# An antibody Fv against Listeria phosphoribosyl-ATP pyrophosphatase

The starting design was an antibody Fv lying across a largely helical face of phosphoribosyl-ATP pyrophosphatase from Listeria monocytogenes serotype 4b. All structures and effects on binding were computed by a prediction model, not measured.

Target: MLNDLYEEIKLRKTQPREGSYTNYLFDKGLDKILKKVGEEATEVVIAAKNNEQELIAEVSDLTYHLLVLLAEQNIPLSKIQAELQNREGKLSTTRDRKEINDL

Starting design: VH: EVQLVQSGAEVKKPGASVKVSCKASGYNIALYFTHWVRQAPGQGLEWIGGILLLLDLLIYRRKFQGRVTMTADTSTSTVYMELSSLRSEDTAVYYCARAHSKRLDYWGQGTLVTVSS VL: DVQVTQSPSSLSASVGDRVTITCRSSQSLGYLFVRQKLSWYLHKPGKAPQLLIYEASNRASGVPDRFSGSGSGTDFTLTISSLQPEDFATYYCMQPDDHNPTFGQGTKVEIK

This is the structural model for those sequences.
């Protein structure tokens, strides 16, 4: 799902369509995309305190705009996946060495 | 039930300030934006700004930047809007409204502010 | 700023008439993957504004089913299928992009 959505977003960048919201965001550029990311993150925080269905909707909106940001900056979604996988390995190794002593 | 009750009408001279209150019941004002919207005689609705205590956010329409201050008191469940350096064109009915997912679902009854010499 | 423009500015109609009001946004408000957070309000002199439609097509709680919203992208429509005496009012669309809500100029619906 997220990989398919990311590829569709990238497709709008290389094959623009008239009236496309995705193309509107790319046309406005990085600052507009960043504003939308911040705006949707604010709505996620509000929804988390108030309504589960709204939280799902706002997280979906935020996720979409984060993917547009990655596409704008030419960052493959796989690099985000690799970074999270790397942290999982380091956390396991670090946890063994950093456990709190019994005193 | 959600309800917003505003303070009463005000008459002010040019250059003065006005502070309008909006007392909320039925929800926690810290968890929603409260927006302020006005309507001058013969004009449409005009957004002034909004406040969200949850994230300490204050957002003012650029036209009002420097003249408007929004505050809140959670202990009394009340939001305030203060508009300074009043001019005759600030004569309007001022409304507070709760935002829910970027829609204004509950509104106060309005406060008429008249600025006259 | 995103601007929204309503058409017409006013109209005259009789009870029972079908009326249509349009709202055009200067920028796309969404499509397909993104919710279109365009809302419609009813306002009568001396009364608080009232939310009618949110997210372009959803009726707010307690709003009669004669009110419907449609449209996408930049073009949105409010339809009142059969006007009632209480529907004579001014109607506004609003867009909330960038935490900077802007209202259309309003459409006054008057008794013919």
């Amino acid at each position: 799902m997220l990989n398919d959505l990311y590829e569709e977003i990238k497709l709008r960048k290389t094959q623009p369509r008239e009236g496309s919201y995705t193309n509107y965001l790319f046309d406005k550029g990085l600052d507009k995309i960043l504003k939308k990311v911040g705006e949707e993150a604010t709505e996620v925080v509000i929804a988390a305190k108030n309504n589960e269905q709204e939280l799902i909707a706002e997280v979906s909106d935020l996720t979409y705009h984060l993917l547009v940001l990655l596409a704008e900056q030419n960052i493959p979604l796989s690099k985000i996946q690799a970074e999270l996988q790397n942290r999982e390995g380091k956390l396991s190794t670090t946890r063994d060495r950093k456990e709190i002593n019994d005193l | 039930e959600v309800q917003l009750v505003q303070s009463g009408a005000e008459v002010k001279k040019p250059g003065a300030s006005v502070k309008v209150s909006c007392k909320a019941s039925g929800y926690n004002i810290a968890l929603y934006f409260t927006h302020w919207v006005r309507q001058a005689p013969g004009q449409g609705l005009e957004w002034i700004g909004g406040i969200l205590l949850l994230l300490d956010l204050l957002i003012y329409r650029r036209k009002f930047q420097g003249r408007v201050t929004m505050t809140a008191d959670t202990s009394t469940s009340t939001v305030y809007m203060e508009l300074s350096s009043l001019r005759s064109e600030d004569t309007a009915v001022y409304y507070c409204a709760r935002a829910h997912s970027k829609r204004l679902d509950y509104w106060g009854q309005g406060t008429l502010v008249t600025v006259s010499s | 700023d995103v601007q929204v423009t309503q058409s017409p500015s006013s109209l005259s109609a009789s009870v029972g008439d079908r009326v249509t009001i349009t709202c055009r946004s200067s920028q796309s408000l969404g499509y397909l993957f993104v919710r279109q957070k365009l809302s419609w309000y009813l306002h009568k002199p001396g009364k608080a504004p009232q939310l009618l439609i949110y997210e372009a097509s959803n009726r707010a709680s307690g709003v009669p089913d004669r009110f419907s919203g449609s449209g996408s992208g930049t073009d949105f429509t409010l339809t009142i299928s059969s006007l009632q005496p209480e529907d004579f009012a001014t109607y506004y669309c609003m867009q909330p992009d960038d935490h900077n809500p802007t209202f259309g100029q309003g459409t006054k619906v008057e008794i013919k």

Numbering is sequential along each chain. Binder residues are marked heavy or light, and unmarked residues belong to the target.

The heavy chain covered a hydrophobic patch around Val45 and Ile46. Light CDR-L1 lay against Tyr21 and Tyr64 and reached an acidic cluster of Glu40, Glu54, Glu58 and Asp61, while CDR-L3 paired with Lys32 and Lys36.

## CDR-L3 beside Glu39

The first trial, light Pro96Asn, replaced a proline that only grazed Glu39. The substitution was predicted to be neutral for affinity. The asparagine made no consistent contact, suggesting that this position contributed little, and the proline stayed.

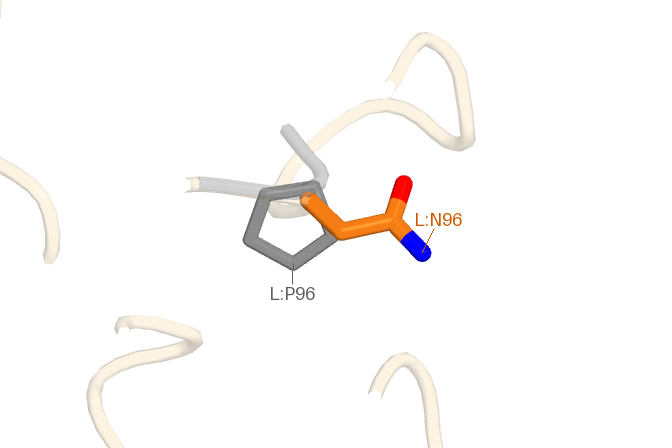
Light Pro96Asn, with the old side chain gray and the new one orange; target residues, blue in other close-ups, are too distant to be drawn. Only one of the repeated predictions is pictured each time, with dashes for its possible hydrogen bonds; some don't hold up in repeat predictions, and the text doesn't count them.

## CDR-L1 and CDR-H1 along the helices

Light Phe33Met changed a ring that rested on Leu5 and Tyr64. The change was neutral for modelled binding and was not kept. Methionine only brushed those residues and Asp61, but light Tyr31 gained contacts with Arg17, Ser20 and Tyr21, which may have compensated.

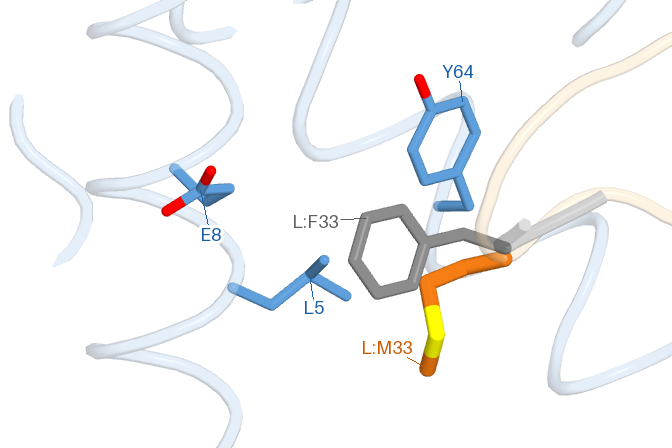
Light Phe33Met, with target Leu5, Glu8 and Tyr64.

Light Val34Gly concerned a valine nestled among Tyr21, Tyr64 and His65. Owing to this mutation, the predicted complex weakened. Glycine held no lasting contact and the binder shifted, probably because the valine had both filled an aromatic recess and steadied the loop.

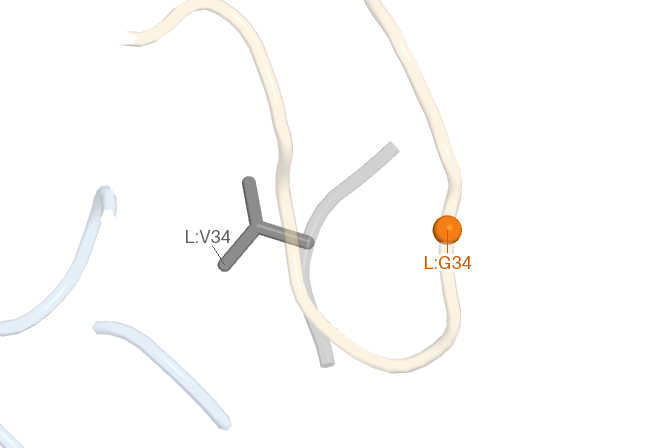
Light Val34Gly, with the old binder laid onto the new pose and no target residue near enough to draw.

The next trial combined heavy Tyr32His + light Gly30Ser + light Asn100Gln. The tyrosine lay against Asn50 and hydrogen-bonded to it, the glycine grazed Tyr21, and the asparagine had no regular partner. In this binder, the combination did not alter predicted binding and was set aside. Histidine preserved both interactions with Asn50 and the other two remained peripheral, consistent with a conservative exchange.

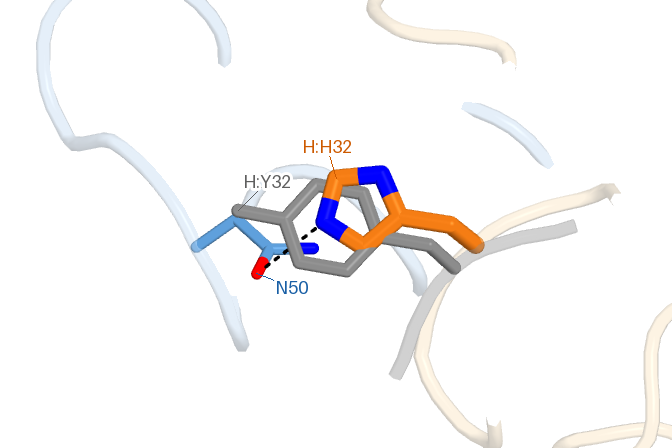
Heavy Tyr32His, with target Asn50.

Light Gly30Ser was then tried alone, at the edge of Tyr21. Given this mutation, the variant was expected to fall short of the best design so far. Serine touched Ser20 and formed a backbone hydrogen bond with Gly19, but the pose moved and heavy Phe33 left Ile46. That rearrangement may have been the cost, although the contacts do not explain why the same serine was tolerated in combination.

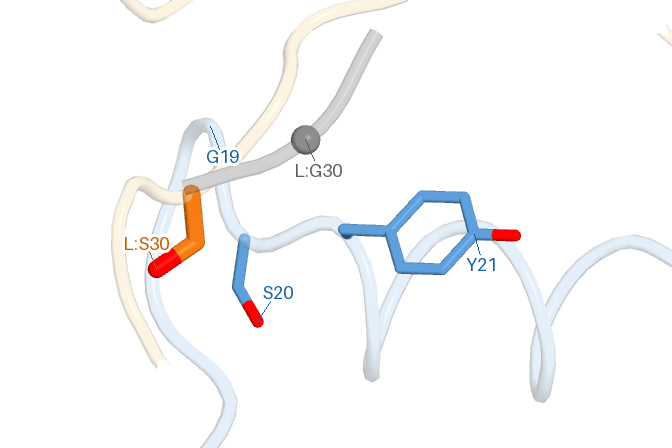
Light Gly30Ser, with target Gly19, Ser20 and Tyr21 and the old binder laid onto the new pose.

Light Arg35Asn replaced an arginine that lay over Ala57 and formed salt bridges with Glu54, Glu58 and Asp61. The substitution reduced predicted affinity. Asparagine scarcely reached Ala57 and Asp61; a short, neutral amide presumably could not stand in for a positive charge shared among three carboxylates.

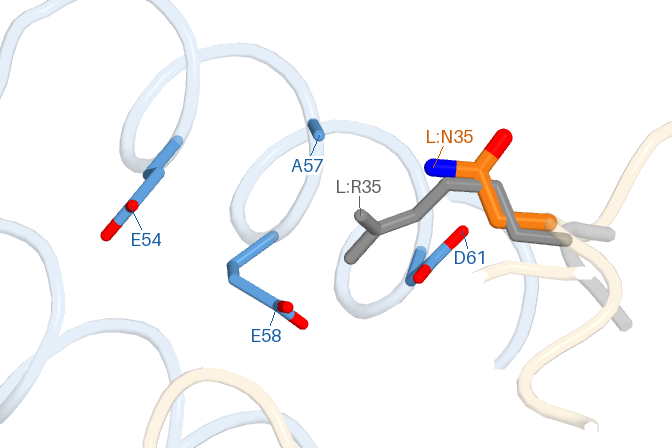
Light Arg35Asn, with target Glu54, Ala57, Glu58 and Asp61.

Light Leu29Tyr altered a residue in marginal contact with Tyr21. The change slightly hurt computed binding. The new ring did settle against Tyr21, but the binder shifted and heavy Ser101 lost Glu54, so the added bulk may have been accommodated at the heavy chain's expense.

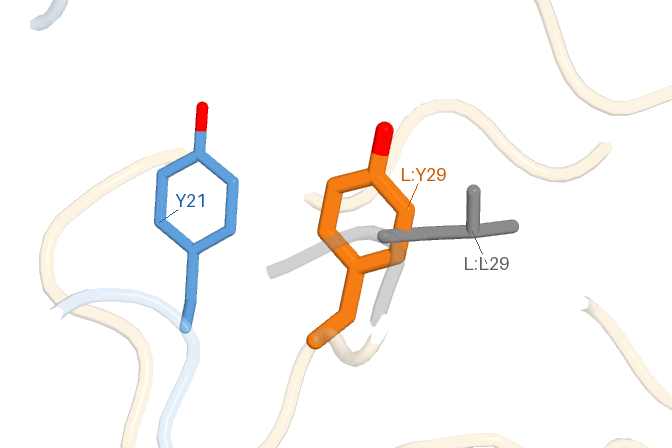
Light Leu29Tyr, with target Tyr21 and the old binder laid onto the new pose.

Light Tyr31Asn changed another residue that only skimmed Tyr21. With this mutation the modelled complex strengthened, and the variant replaced the start as the best design so far. Asparagine fitted against Tyr21 and hydrogen-bonded to Thr22 and Tyr64. The gain could reflect those bonds, or simply relief from a bulky ring that fitted poorly.

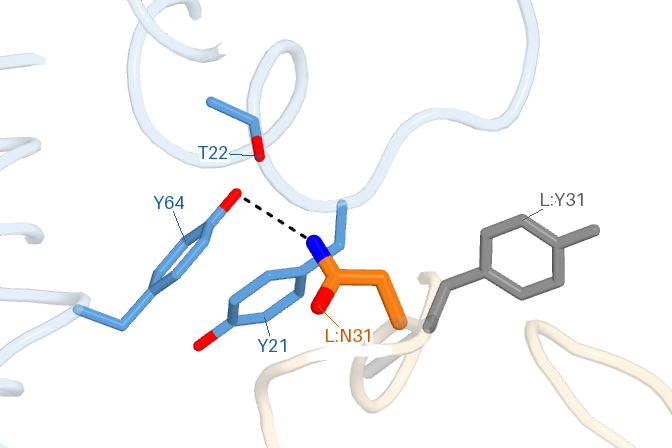
Light Tyr31Asn, with target Tyr21, Thr22 and Tyr64.

On that background, light Gln27Met replaced a glutamine leaning on Tyr24. It did not alter predicted binding and was not retained. Methionine leaned on the same ring, suggesting that the contact did not need the amide.

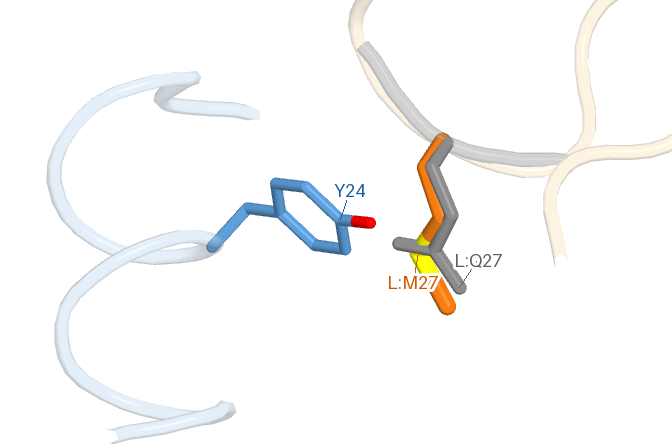
Light Gln27Met, with target Tyr24.

Heavy Leu31Asn + heavy Tyr32His + light Phe33Tyr involved both chains. The leucine touched Lys49 and bonded to Asn50 through its backbone, the tyrosine also engaged Asn50, and the phenylalanine sat on Leu5 and Tyr64. The variant was expected to slightly surpass the best design so far, and all three mutations were carried forward. Asparagine still touched Lys49, histidine hydrogen-bonded to Asn50, and the new tyrosine kept both of the phenylalanine's partners. These similar contacts do not explain the gain, and no single mutation can be credited.

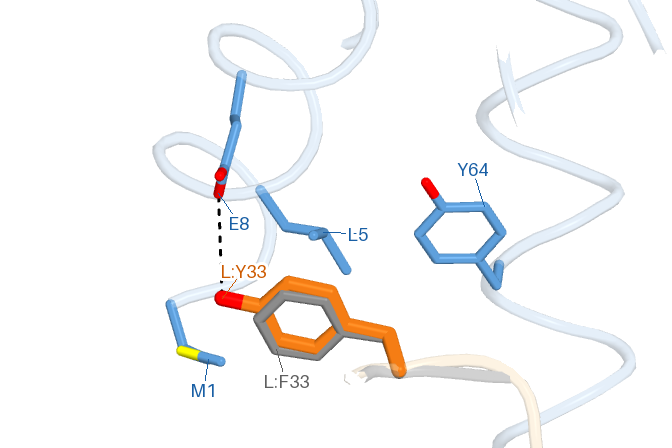
Light Phe33Tyr, with target Met1, Leu5, Glu8 and Tyr64.

Next came heavy Ala30Thr + light Asn31Gly + light Lys37Pro. The alanine had no steady partner, the asparagine engaged Tyr21, Thr22 and Tyr64, and the lysine now bridged only to Glu58. The substitutions were neutral for predicted affinity and were not kept. Threonine and proline made no stable contact, and glycine merely brushed Tyr21. That the lost bonds cost so little hints that removing the ring had mattered most at light position 31, though compensation among the three mutations is possible.

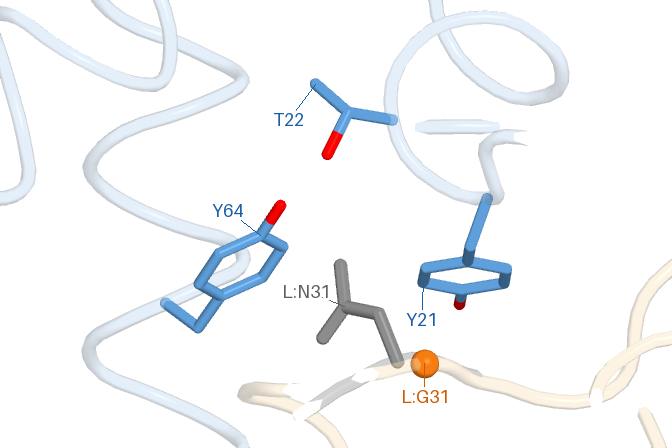
Light Asn31Gly, with target Tyr21, Thr22 and Tyr64.

## The charged face and its rim

Light Asp98Tyr replaced an aspartate that paired with Lys32, touched Lys35 and bonded through its backbone to the like-charged Glu39. The change was neutral for computed binding, and the aspartate stayed. Tyrosine kept the backbone bond, lay across Glu39, Thr42 and Glu43, and hydrogen-bonded to the last. These gains probably just balanced the loss of the Lys32 salt bridge and of another between light Asp97 and Lys36.

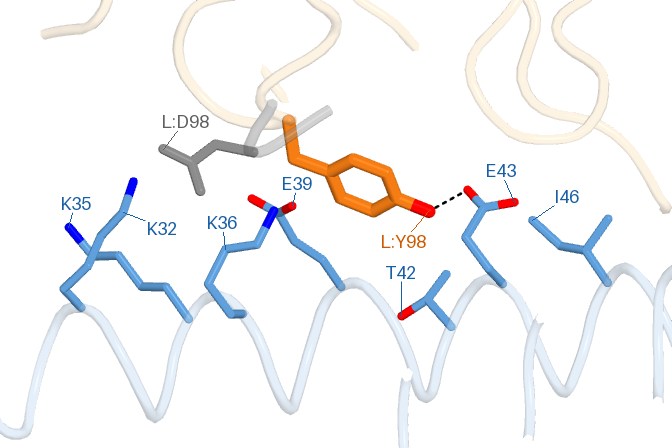
Light Asp98Tyr, with target residues including Lys32, Lys35, Glu39, Thr42 and Glu43.

In light Gly30Met + light Lys37His + light His99Asn, the original residues respectively grazed Tyr21, paired with Glu58, and rested on Glu39 and Thr42. Owing to these mutations, the predicted complex weakened. Methionine met Gly19 and made a backbone bond with Tyr21, but the new histidine hardly reached Asp61, and asparagine retained only packing against Glu39. Lost contacts on the acidic face or a disturbed CDR-L1 could each be responsible.

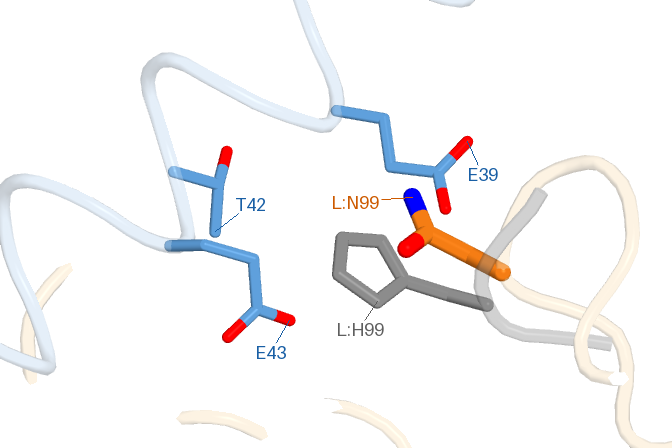
Light His99Asn, with target Glu39, Thr42 and Glu43.

Light Gln27Trp returned to the glutamine beside Tyr24. In this binder, it left modelled binding about the same and was not adopted. Tryptophan met Tyr24 as glutamine and methionine had, as one might expect of a roomy rim position.

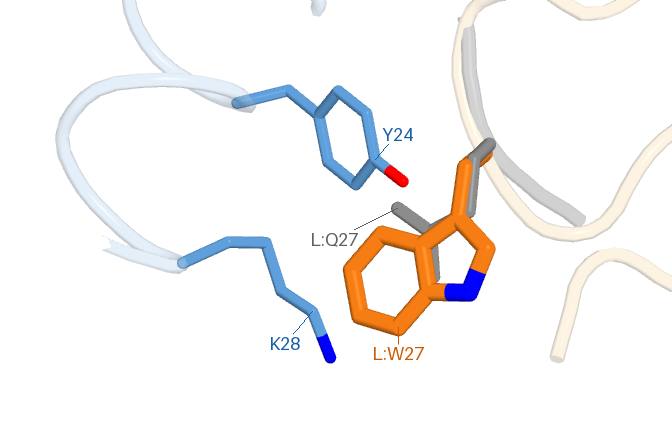
Light Gln27Trp, with target Tyr24 and Lys28.

Heavy Ser101His + light Lys37Asn + light Asp98Lys changed two partners of Glu58 and one of Lys32. The variant was expected to bind less well than the best design so far. Histidine hydrogen-bonded to Glu43 and Asn50 and touched Ile46, Ala47 and Glu54, but asparagine had no steady contact, and the new lysine kept only the backbone bond to Glu39. Losing two salt bridges together may have outweighed the added packing, though the individual effects cannot be separated.

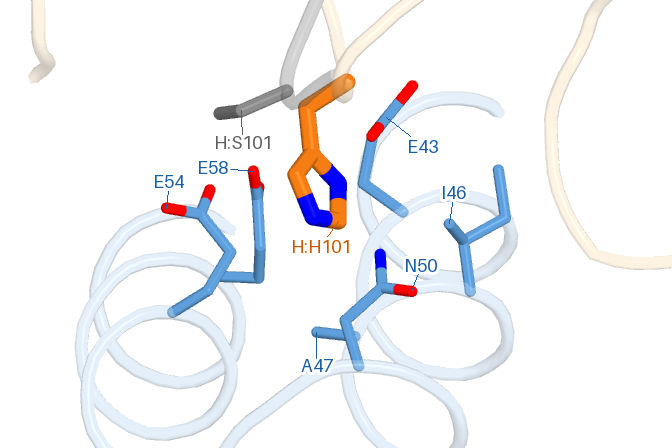
Heavy Ser101His, with target Glu43, Ile46, Ala47, Asn50, Glu54 and Glu58.

Light Lys37Arg exchanged the lysine paired with Glu58 for another basic residue. The substitution enhanced predicted affinity and was kept. Arginine formed salt bridges with Glu40, Glu58 and Asp61. Lysine had reached all three in the starting model but not in the best design so far, so the longer, broader guanidinium side chain probably spanned them more readily.

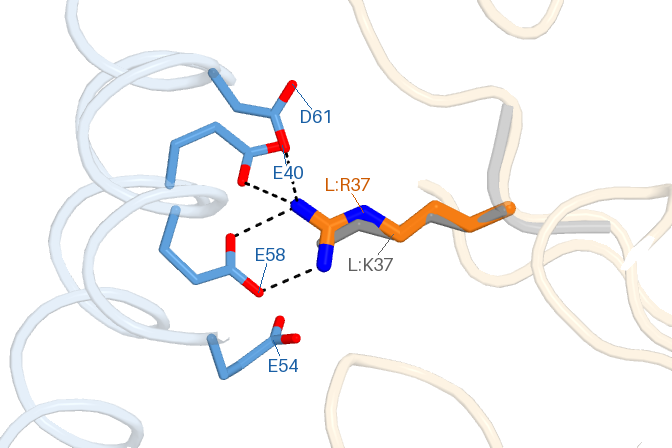
Light Lys37Arg, with target Glu40, Glu54, Glu58 and Asp61.

## The whole interface

The best design overall carried heavy Leu31Asn + heavy Tyr32His + light Tyr31Asn + light Phe33Tyr + light Lys37Arg. It ranked far above the start in predicted binding, with a confidently modelled interface.

Final design: VH: EVQLVQSGAEVKKPGASVKVSCKASGYNIANHFTHWVRQAPGQGLEWIGGILLLLDLLIYRRKFQGRVTMTADTSTSTVYMELSSLRSEDTAVYYCARAHSKRLDYWGQGTLVTVSS VL: DVQVTQSPSSLSASVGDRVTITCRSSQSLGNLYVRQRLSWYLHKPGKAPQLLIYEASNRASGVPDRFSGSGSGTDFTLTISSLQPEDFATYYCMQPDDHNPTFGQGTKVEIK

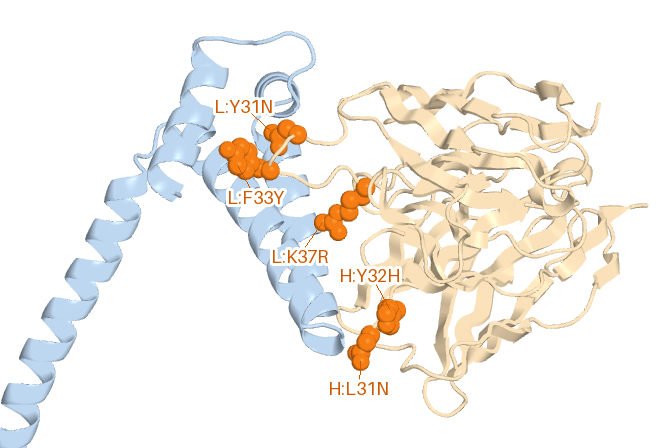
The final complex, with the target pale blue, the binder pale orange and side chains that differ from the start as orange spheres.

The predictions favor arginines at light 35 and 37 facing the acidic cluster. Around Tyr21 and Tyr64, they favor a compact residue such as asparagine at light 31, valine at light 34, and an aromatic or hydrophobic side chain at light 33. Heavy Phe33, Leu52 and Leu54 of the binder covered the hydrophobic patch with heavy Leu55, while heavy Lys102 and light Asp97 supplied complementary charges, although none of these was varied. Light 27 accepted quite different side chains, and light 98 accepted tyrosine.

The predictions argue against removing the side chain at light 34 or the charge at light 35, and for caution in enlarging light 29 or 30, where extra local contact could come with a shifted pose and weaker predicted binding.